Researcher: The target is the ribonuclease P protein component from Candidatus Borkfalkia.

Target sequence: MYTRLKKNNEFQRLFTRGKKCFSPALIILYMPSDRMRLGVCVSKKHGKSVRRNRIKRLLREAFRRECPLFPRGYSVILIPKQAEEYSLSAFEKSLHSAMTREGLLK

Starting nanobody, numbered sequentially along the chain: QVQLVESGGGLVQAGGSLRLSCAASGSTFSILYMGWYRQAPGKERELVAAIAMGGSSTYYADSVKGRFTISRDNAKNTVYLQMNSLKPEDTAVYYCAAFDISTLEEYWGQGTQVTVSS

The two are predicted to dock like this:
Amino acid sequence: MYTRLKKNNEFQRLFTRGKKCFSPALIILYMPSDRMRLGVCVSKKHGKSVRRNRIKRLLREAFRRECPLFPRGYSVILIPKQAEEYSLSAFEKSLHSAMTREGLLK
Amino acid sequence: QVQLVESGGGLVQAGGSLRLSCAASGSTFSILYMGWYRQAPGKERELVAAIAMGGSSTYYADSVKGRFTISRDNAKNTVYLQMNSLKPEDTAVYYCAAFDISTLEEYWGQGTQVTVSS
């Protein structure tokens, strides 16, 4: 269970102070938090509105599936790398692998 | 807005080493990471290695782990790819890339050819 990051200053704090890691499909920014929070950043370079909304849905679902594996709260921003195709399995795998490498999962 | 200049490519015998350099110039303060992609003939471009411009986070493709090392010199805005124990399968054009968080875009160098002969 997570809440969404909504305010610009929450995003800016992660951009400036958050830890950064990356994987083939994702760039991930994170920092400790009292609960799980998620922001997604999808730019116009990723496509038109319908395509961007689909990417956001896939990122949110991938994060939702990984949430139970976190032993404590984090605020997280996910930024997808540009690709011709986007899939839930690729995002989920990239997120899991990156967070495991960072030592953030049980 | 960001310019990337690669150097260090060339022809080398299998088992040899090369060191690639990529210098970034322009508006570099928003660069989140820099890294290297490669594209072999008839293959899709793949991420080979990347390093965060802050902290110590790195990424390596499985095919190069233990052989390639990425490092950075922040004073020069330069990243290096040390490629050891080179194989003919490493033959490709290597592209430097930098990700700018302010624009959410990757910038690319022109590429440098690496050819590993058997």

Modeller: Every structure and binding outcome here is computed, with nothing measured.

Researcher: The first candidate has glycine in place of the binder's Leu32, which rests against target Lys20, and valine in place of Ala50, which meets target Phe22. How does it fare?

Modeller: It is less likely to bind, by the model, and has no reliable pose. Glycine removes a contact surface and valine may crowd Phe22, so either could be responsible.

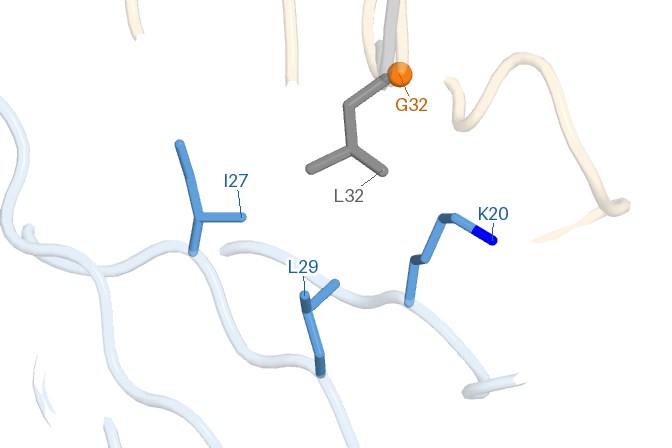
Glycine in place of Leu32, overlaid on the parent's pose near target Lys20, Ile27 and Leu29, with old side chains gray, new ones orange and target residues blue. Only one of the repeated predictions is pictured each time, with dashes for its possible hydrogen bonds; the description keeps to bonds found in a majority of the models.

Researcher: What about isoleucine in place of Thr28, which has no steady contact, and glutamine in place of Ala52, against target Phe22?

Modeller: The model rates this more likely to bind, and it becomes the parent. Gln52 keeps Phe22 and hydrogen-bonds to the target's Lys20 backbone, a plausible source of the gain, though Ile28, still without steady contact, may contribute. Binder Leu32 and Tyr33 pick up target Ile27 and Lys81 respectively, while binder Leu104 loses target Ser43.

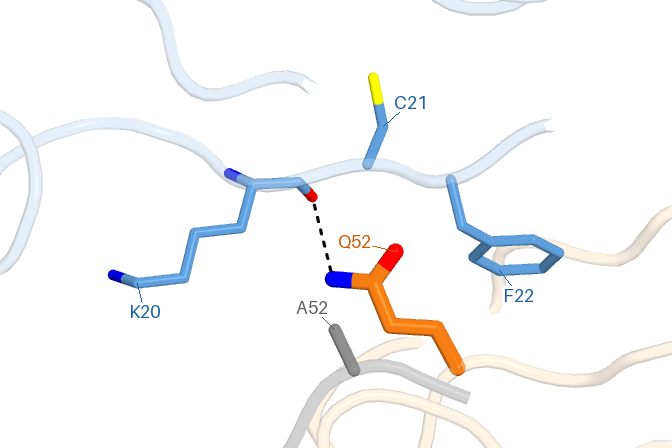
Glutamine in place of Ala52, with target Lys20, Cys21 and Phe22.

Researcher: And valine in place of Ile101, which touches target Phe15?

Modeller: Binding becomes far less likely in the prediction, with no dependable pose. Valine is just one carbon shorter, which suggests that reach matters here.

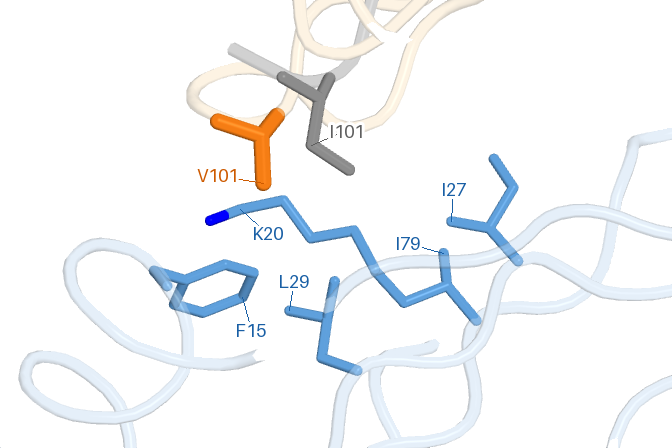
Valine in place of Ile101, with target Phe15, Lys20, Ile27, Leu29 and Ile79.

Researcher: Take asparagine in place of Leu32, against target Lys20 and Ile27, with leucine in place of Thr103, which grazes target Lys45.

Modeller: That is much less likely to bind, by the model, and its placement is uncertain. A polar amide probably suits Ile27 and the carbon chain of Lys20 poorly, but Leu103 could share the blame.

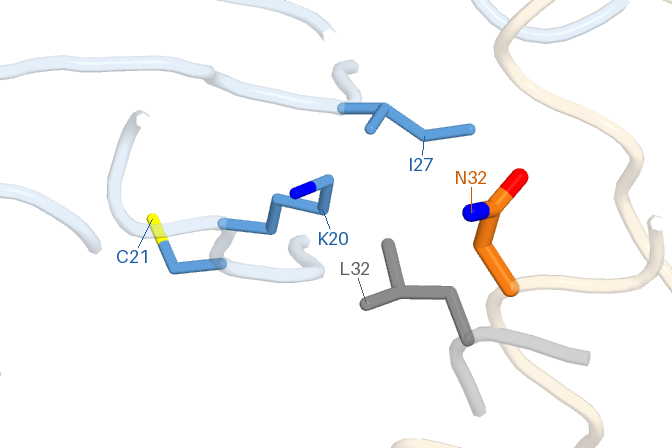
Asparagine in place of Leu32, with target Lys20, Cys21 and Ile27.

Researcher: What of glycine in place of Leu32, with valine in place of Leu104, which lies against target Ile79?

Modeller: The model finds it far less likely to bind and cannot place it confidently. Both edits shrink hydrophobic side chains, probably leaving gaps.

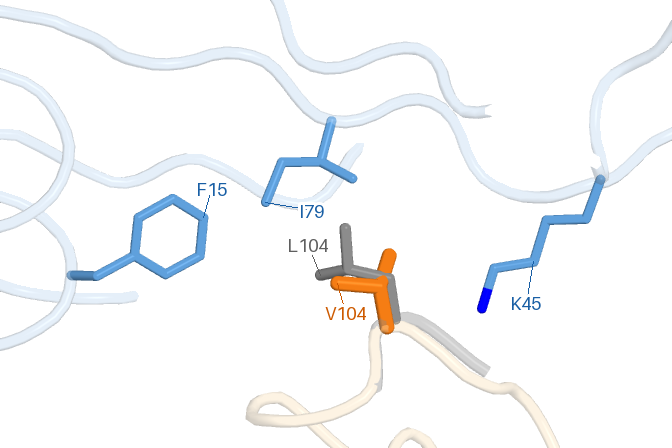
Valine in place of Leu104, overlaid on the parent's pose near target Phe15, Lys45 and Ile79.

Researcher: Next come methionine in place of Tyr59, isoleucine in place of Phe99 and aspartate in place of Leu104. The old residues cover target Phe22 and Pro24, Ile27, and Ile79, respectively.

Modeller: Predicted binding is much less likely, and no clear pose emerges. Two rings disappear and a charge replaces a hydrophobic contact, any of which could be costly.

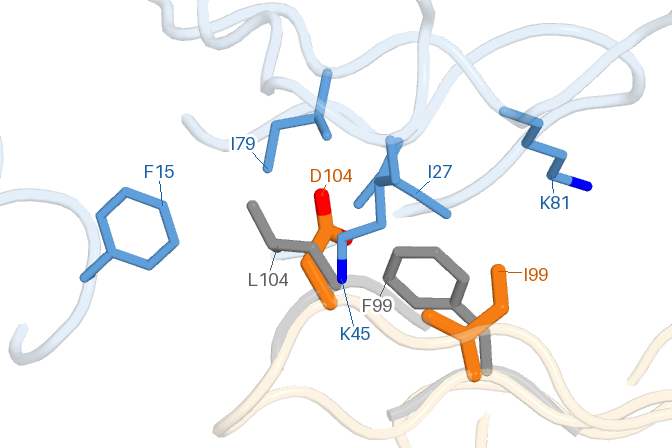
Aspartate in place of Leu104 and isoleucine in place of Phe99, overlaid on the parent's pose near target Phe15, Ile27, Lys45, Ile79 and Lys81.

Researcher: How about glycine in place of Tyr59, and lysine in place of Ser57, which skims target Phe22, Arg101 and Glu102?

Modeller: By the model, it is far less likely to bind, with no trustworthy pose. Glycine cannot cover target Phe22 and Pro24, and lysine may be repelled by Arg101.

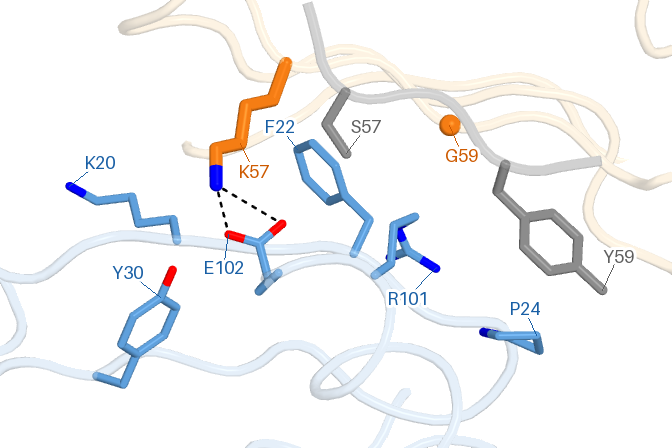
Lysine in place of Ser57 and glycine in place of Tyr59, with target Lys20, Phe22, Pro24, Tyr30, Arg101 and Glu102.

Researcher: Binder Tyr33 touches target Phe22, Ile27 and Lys81, hydrogen-bonding to the last. What happens with tryptophan in its place, plus tyrosine in place of Phe99, beside Ile27?

Modeller: The candidate is much less likely to bind, and the model gives no firm pose. Tryptophan is bulkier and lacks the hydroxyl, so it may fit badly, though this pair cannot isolate it.

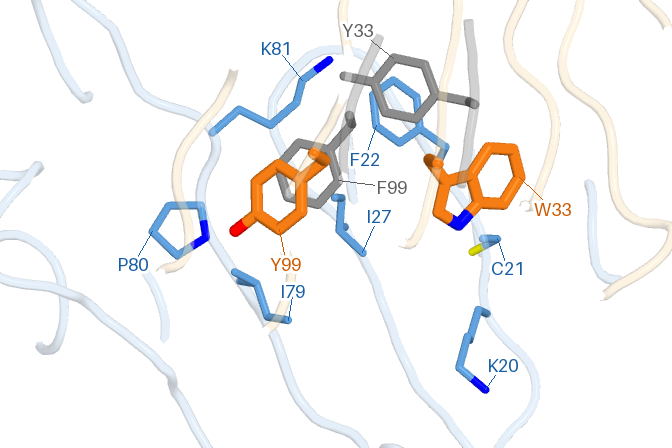
Tryptophan in place of Tyr33 and tyrosine in place of Phe99, with target Lys20, Cys21, Phe22, Ile27, Ile79, Pro80 and Lys81.

Researcher: And arginine in place of Tyr59, on target Phe22 and Pro24, with aspartate in place of Thr103, near target Lys45?

Modeller: This comes out far less likely to bind, without a credible predicted pose. Arginine may replace the ring poorly on that nonpolar patch, and any attraction between aspartate and Lys45 fails to compensate.

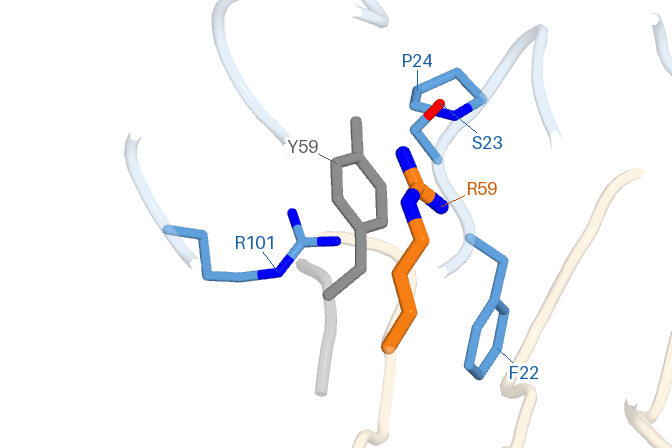
Arginine in place of Tyr59, with target Phe22, Ser23, Pro24 and Arg101.

Researcher: Consider leucine in place of Phe99, against target Ile27, and valine in place of Thr103, at the edge of target Lys45.

Modeller: The model makes binding much less likely and leaves the pose unresolved. Valine keeps threonine's shape, so I suspect the lost ring, although the lost hydroxyl could matter too.

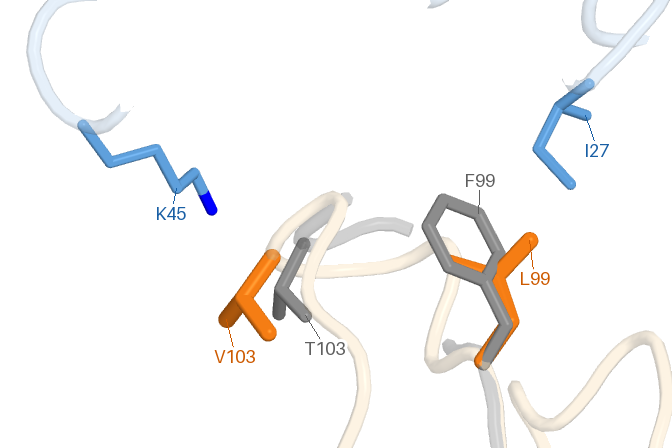
Leucine in place of Phe99 and valine in place of Thr103, overlaid on the parent's pose near target Ile27 and Lys45.

Researcher: Now phenylalanine in place of Ile51, and asparagine in place of both Gln52 and Ser57. Ile51 and Ser57 touch the target only lightly, while Gln52 engages its Phe22 and Lys20 backbone.

Modeller: It is about as likely to bind, by the model, so the parent stays. Asn52 keeps both contacts, suggesting either amide can serve. Phe51 only brushes Phe22, and Asn57 hydrogen-bonds to target Glu102 without a net gain.

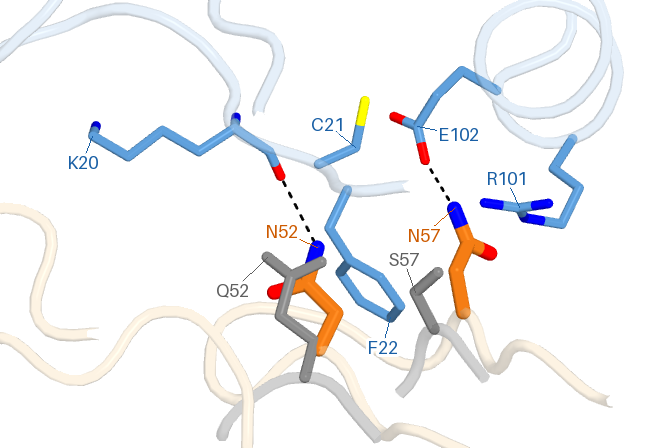
Asparagine in place of Gln52 and Ser57, with target Lys20, Cys21, Phe22, Arg101 and Glu102.

Researcher: What about glutamate in place of that same Gln52, with tryptophan in place of Tyr59, on target Phe22 and Pro24?

Modeller: The prediction is that it is less likely to bind. Trp59 keeps both contacts and Glu52 still meets Phe22, but the bond to the target's Lys20 backbone disappears. Glutamate cannot donate to a backbone carbonyl as an amide can, which may explain the drop.

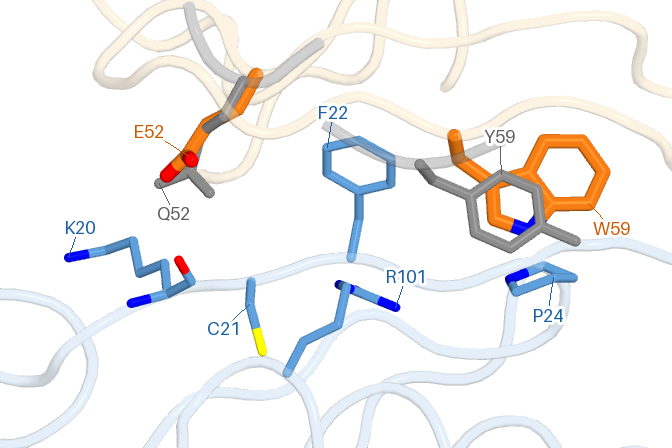
Tryptophan in place of Tyr59 and glutamate in place of Gln52, with target Lys20, Cys21, Phe22, Pro24 and Arg101.

Researcher: And phenylalanine in place of Tyr59, with tyrosine in place of Phe99, against target Ile27?

Modeller: This pair is more likely to bind, by the model, and gives the new parent. Both rings keep their partners, so the contacts do not explain the gain. Tyr99 being acceptable here points to Trp33 as the earlier problem.

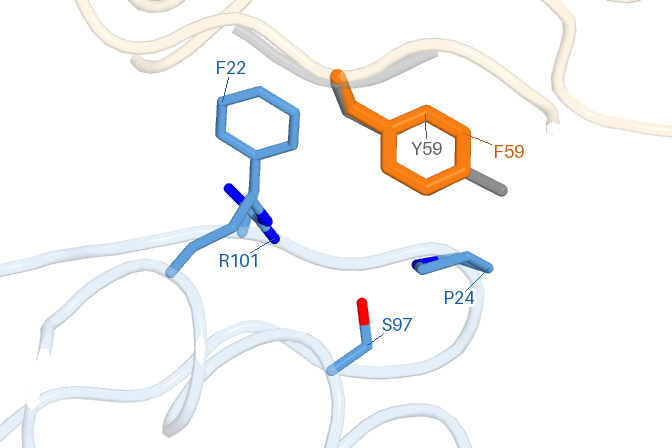
Phenylalanine in place of Tyr59, with target Phe22, Pro24, Ser97 and Arg101.

Researcher: Next are asparagine in place of Ser30, which has no steady contact, arginine in place of Thr58, which grazes target Phe22 and Arg101, and tyrosine back in place of Phe59, on target Phe22 and Pro24.

Modeller: The model finds it more likely to bind, and all three edits carry forward. Tyr59 covers the same patch, Arg58 only brushes Arg101, and Asn30 makes no lasting contact. The cause is unclear, but either ring seems to suit position 59.

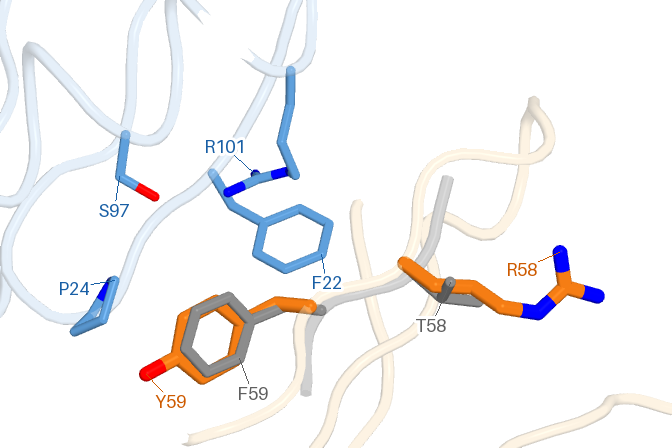
Tyrosine in place of Phe59 and arginine in place of Thr58, with target Phe22, Pro24, Ser97 and Arg101.

Researcher: What about methionine in place of Ile101, which in this parent leans on target Lys20?

Modeller: Binding is predicted to be more likely, making this the parent. Met101 touches both Lys20 and target Phe15. Its longer, flexible chain probably bridges them, consistent with the shorter valine's poor showing.

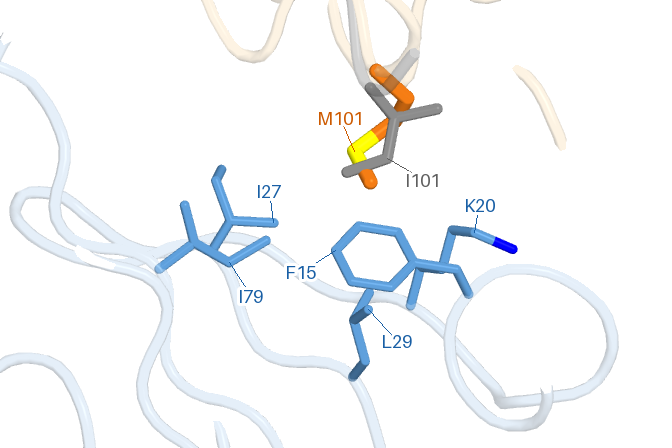
Methionine in place of Ile101, with target Phe15, Lys20, Ile27, Leu29 and Ile79.

Researcher: And histidine in place of Tyr33, which contacts target Phe22, Ile27 and Lys81?

Modeller: That is far less likely to bind, by the model. His33 retains Phe22 and the hydrogen bond to Lys81, but loses the packing against Ile27 and Lys81. The bond alone seems insufficient without tyrosine's larger ring.

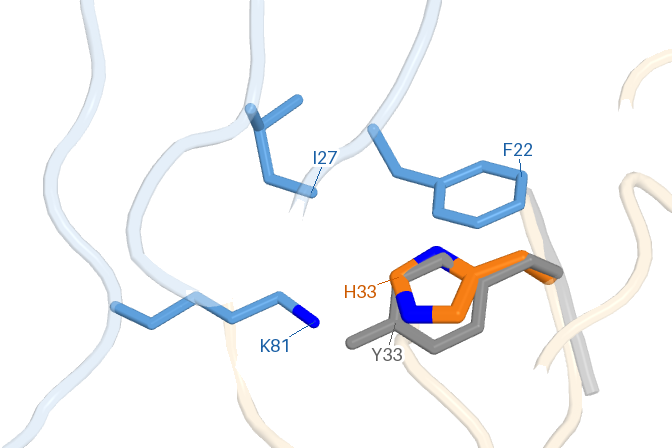
Histidine in place of Tyr33, with target Phe22, Ile27 and Lys81.

Researcher: How about glutamine in place of Tyr33 and histidine in place of Tyr59, the two rings on target Phe22?

Modeller: The model rates it much less likely to bind and settles on no pose. Both replacements are smaller and more polar, probably leaving Phe22 poorly covered.

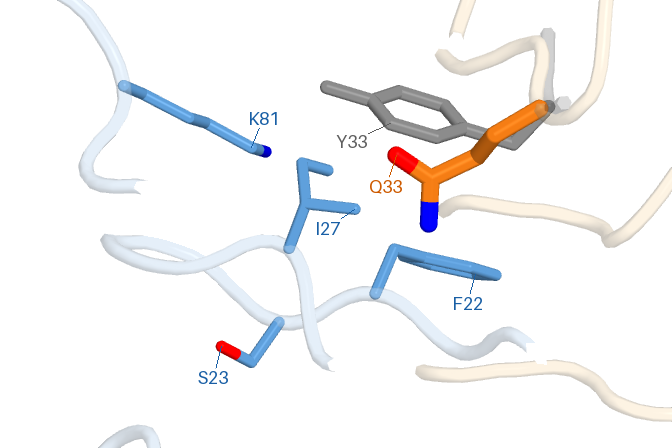
Glutamine in place of Tyr33, overlaid on the parent's pose near target Phe22, Ser23, Ile27 and Lys81.

Researcher: Take alanine in place of Gln52, bonded to the target's Lys20 backbone, and threonine in place of Ser56, which has no steady contact.

Modeller: By the model, this is less likely to bind. Ala52 loses the bond and hardly reaches target Phe22, while Thr56 gains no steady contact. That supports a role for the amide, without isolating it.

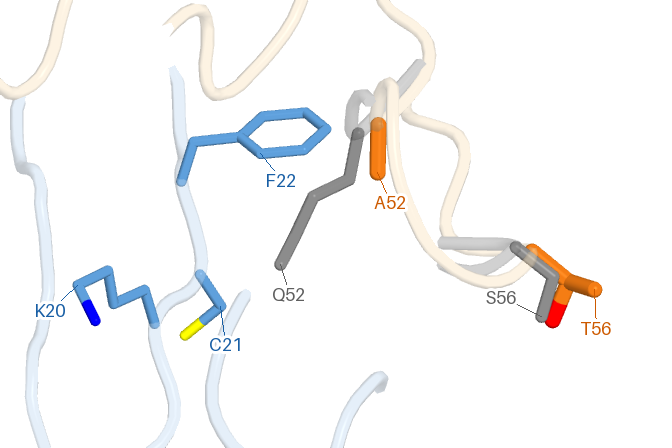
Alanine in place of Gln52 and threonine in place of Ser56, with target Lys20, Cys21 and Phe22.

Researcher: And alanine in place of Ser57, now hydrogen-bonded to target Arg101, with valine in place of Tyr99, against target Ile27?

Modeller: It is predicted to be far less likely to bind, with no convincing pose. Either the lost hydroxyl at 57 or the lost ring at 99 could account for it.

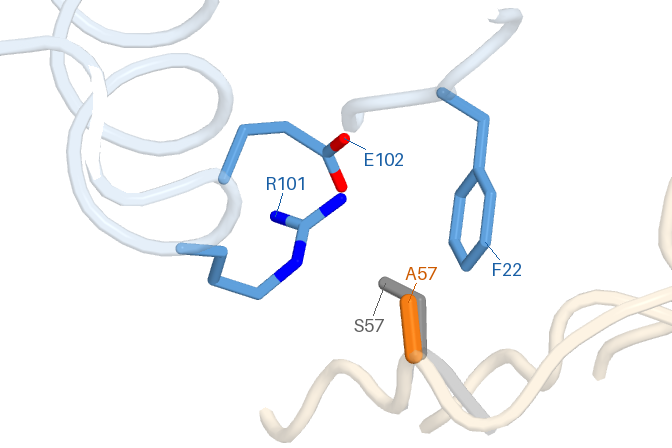
Alanine in place of Ser57, overlaid on the parent's pose near target Phe22, Arg101 and Glu102.

Researcher: Which design is best overall?

Modeller: The Met101 parent, which also carries Ile28, Asn30, Gln52, Arg58 and Tyr99. By the model, it is far more likely to bind than the start, and its interface is confidently predicted.

Its sequence: QVQLVESGGGLVQAGGSLRLSCAASGSIFNILYMGWYRQAPGKERELVAAIQMGGSSRYYADSVKGRFTISRDNAKNTVYLQMNSLKPEDTAVYYCAAYDMSTLEEYWGQGTQVTVSS

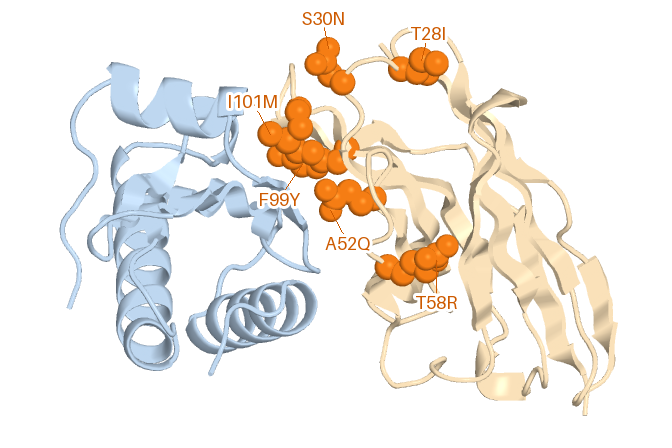
The whole final complex, with the target pale blue, the binder pale orange and side chains that differ from the start as orange spheres.

Researcher: What does this target want from a binder?

Modeller: The predictions favor hydrophobic and aromatic cover for the target's strand residues Lys20, Phe22 and Ile27. On the binder, that means tyrosine at 33, also bonding to target Lys81, tyrosine or phenylalanine at 59 and 99, and leucine at 32. An amide at 52 supplies a hydrogen bond to the target's Lys20 backbone, and methionine at 101 spans target Phe15 and Lys20.

Around that core, binder Leu47 meets target Pro24, Ala50 meets target Phe22, and Ser57 bonds to target Arg101. Binder Leu104 touches target Phe15, while Glu105 and the backbone of binder residues 103 and 104 hold target Lys45.

The predictions argue against shortening 101, putting histidine at 33 or dropping the amide at 52. They also disfavor removing the rings or making the leucines at 32 and 104 smaller or polar, though most of this evidence comes from combined edits.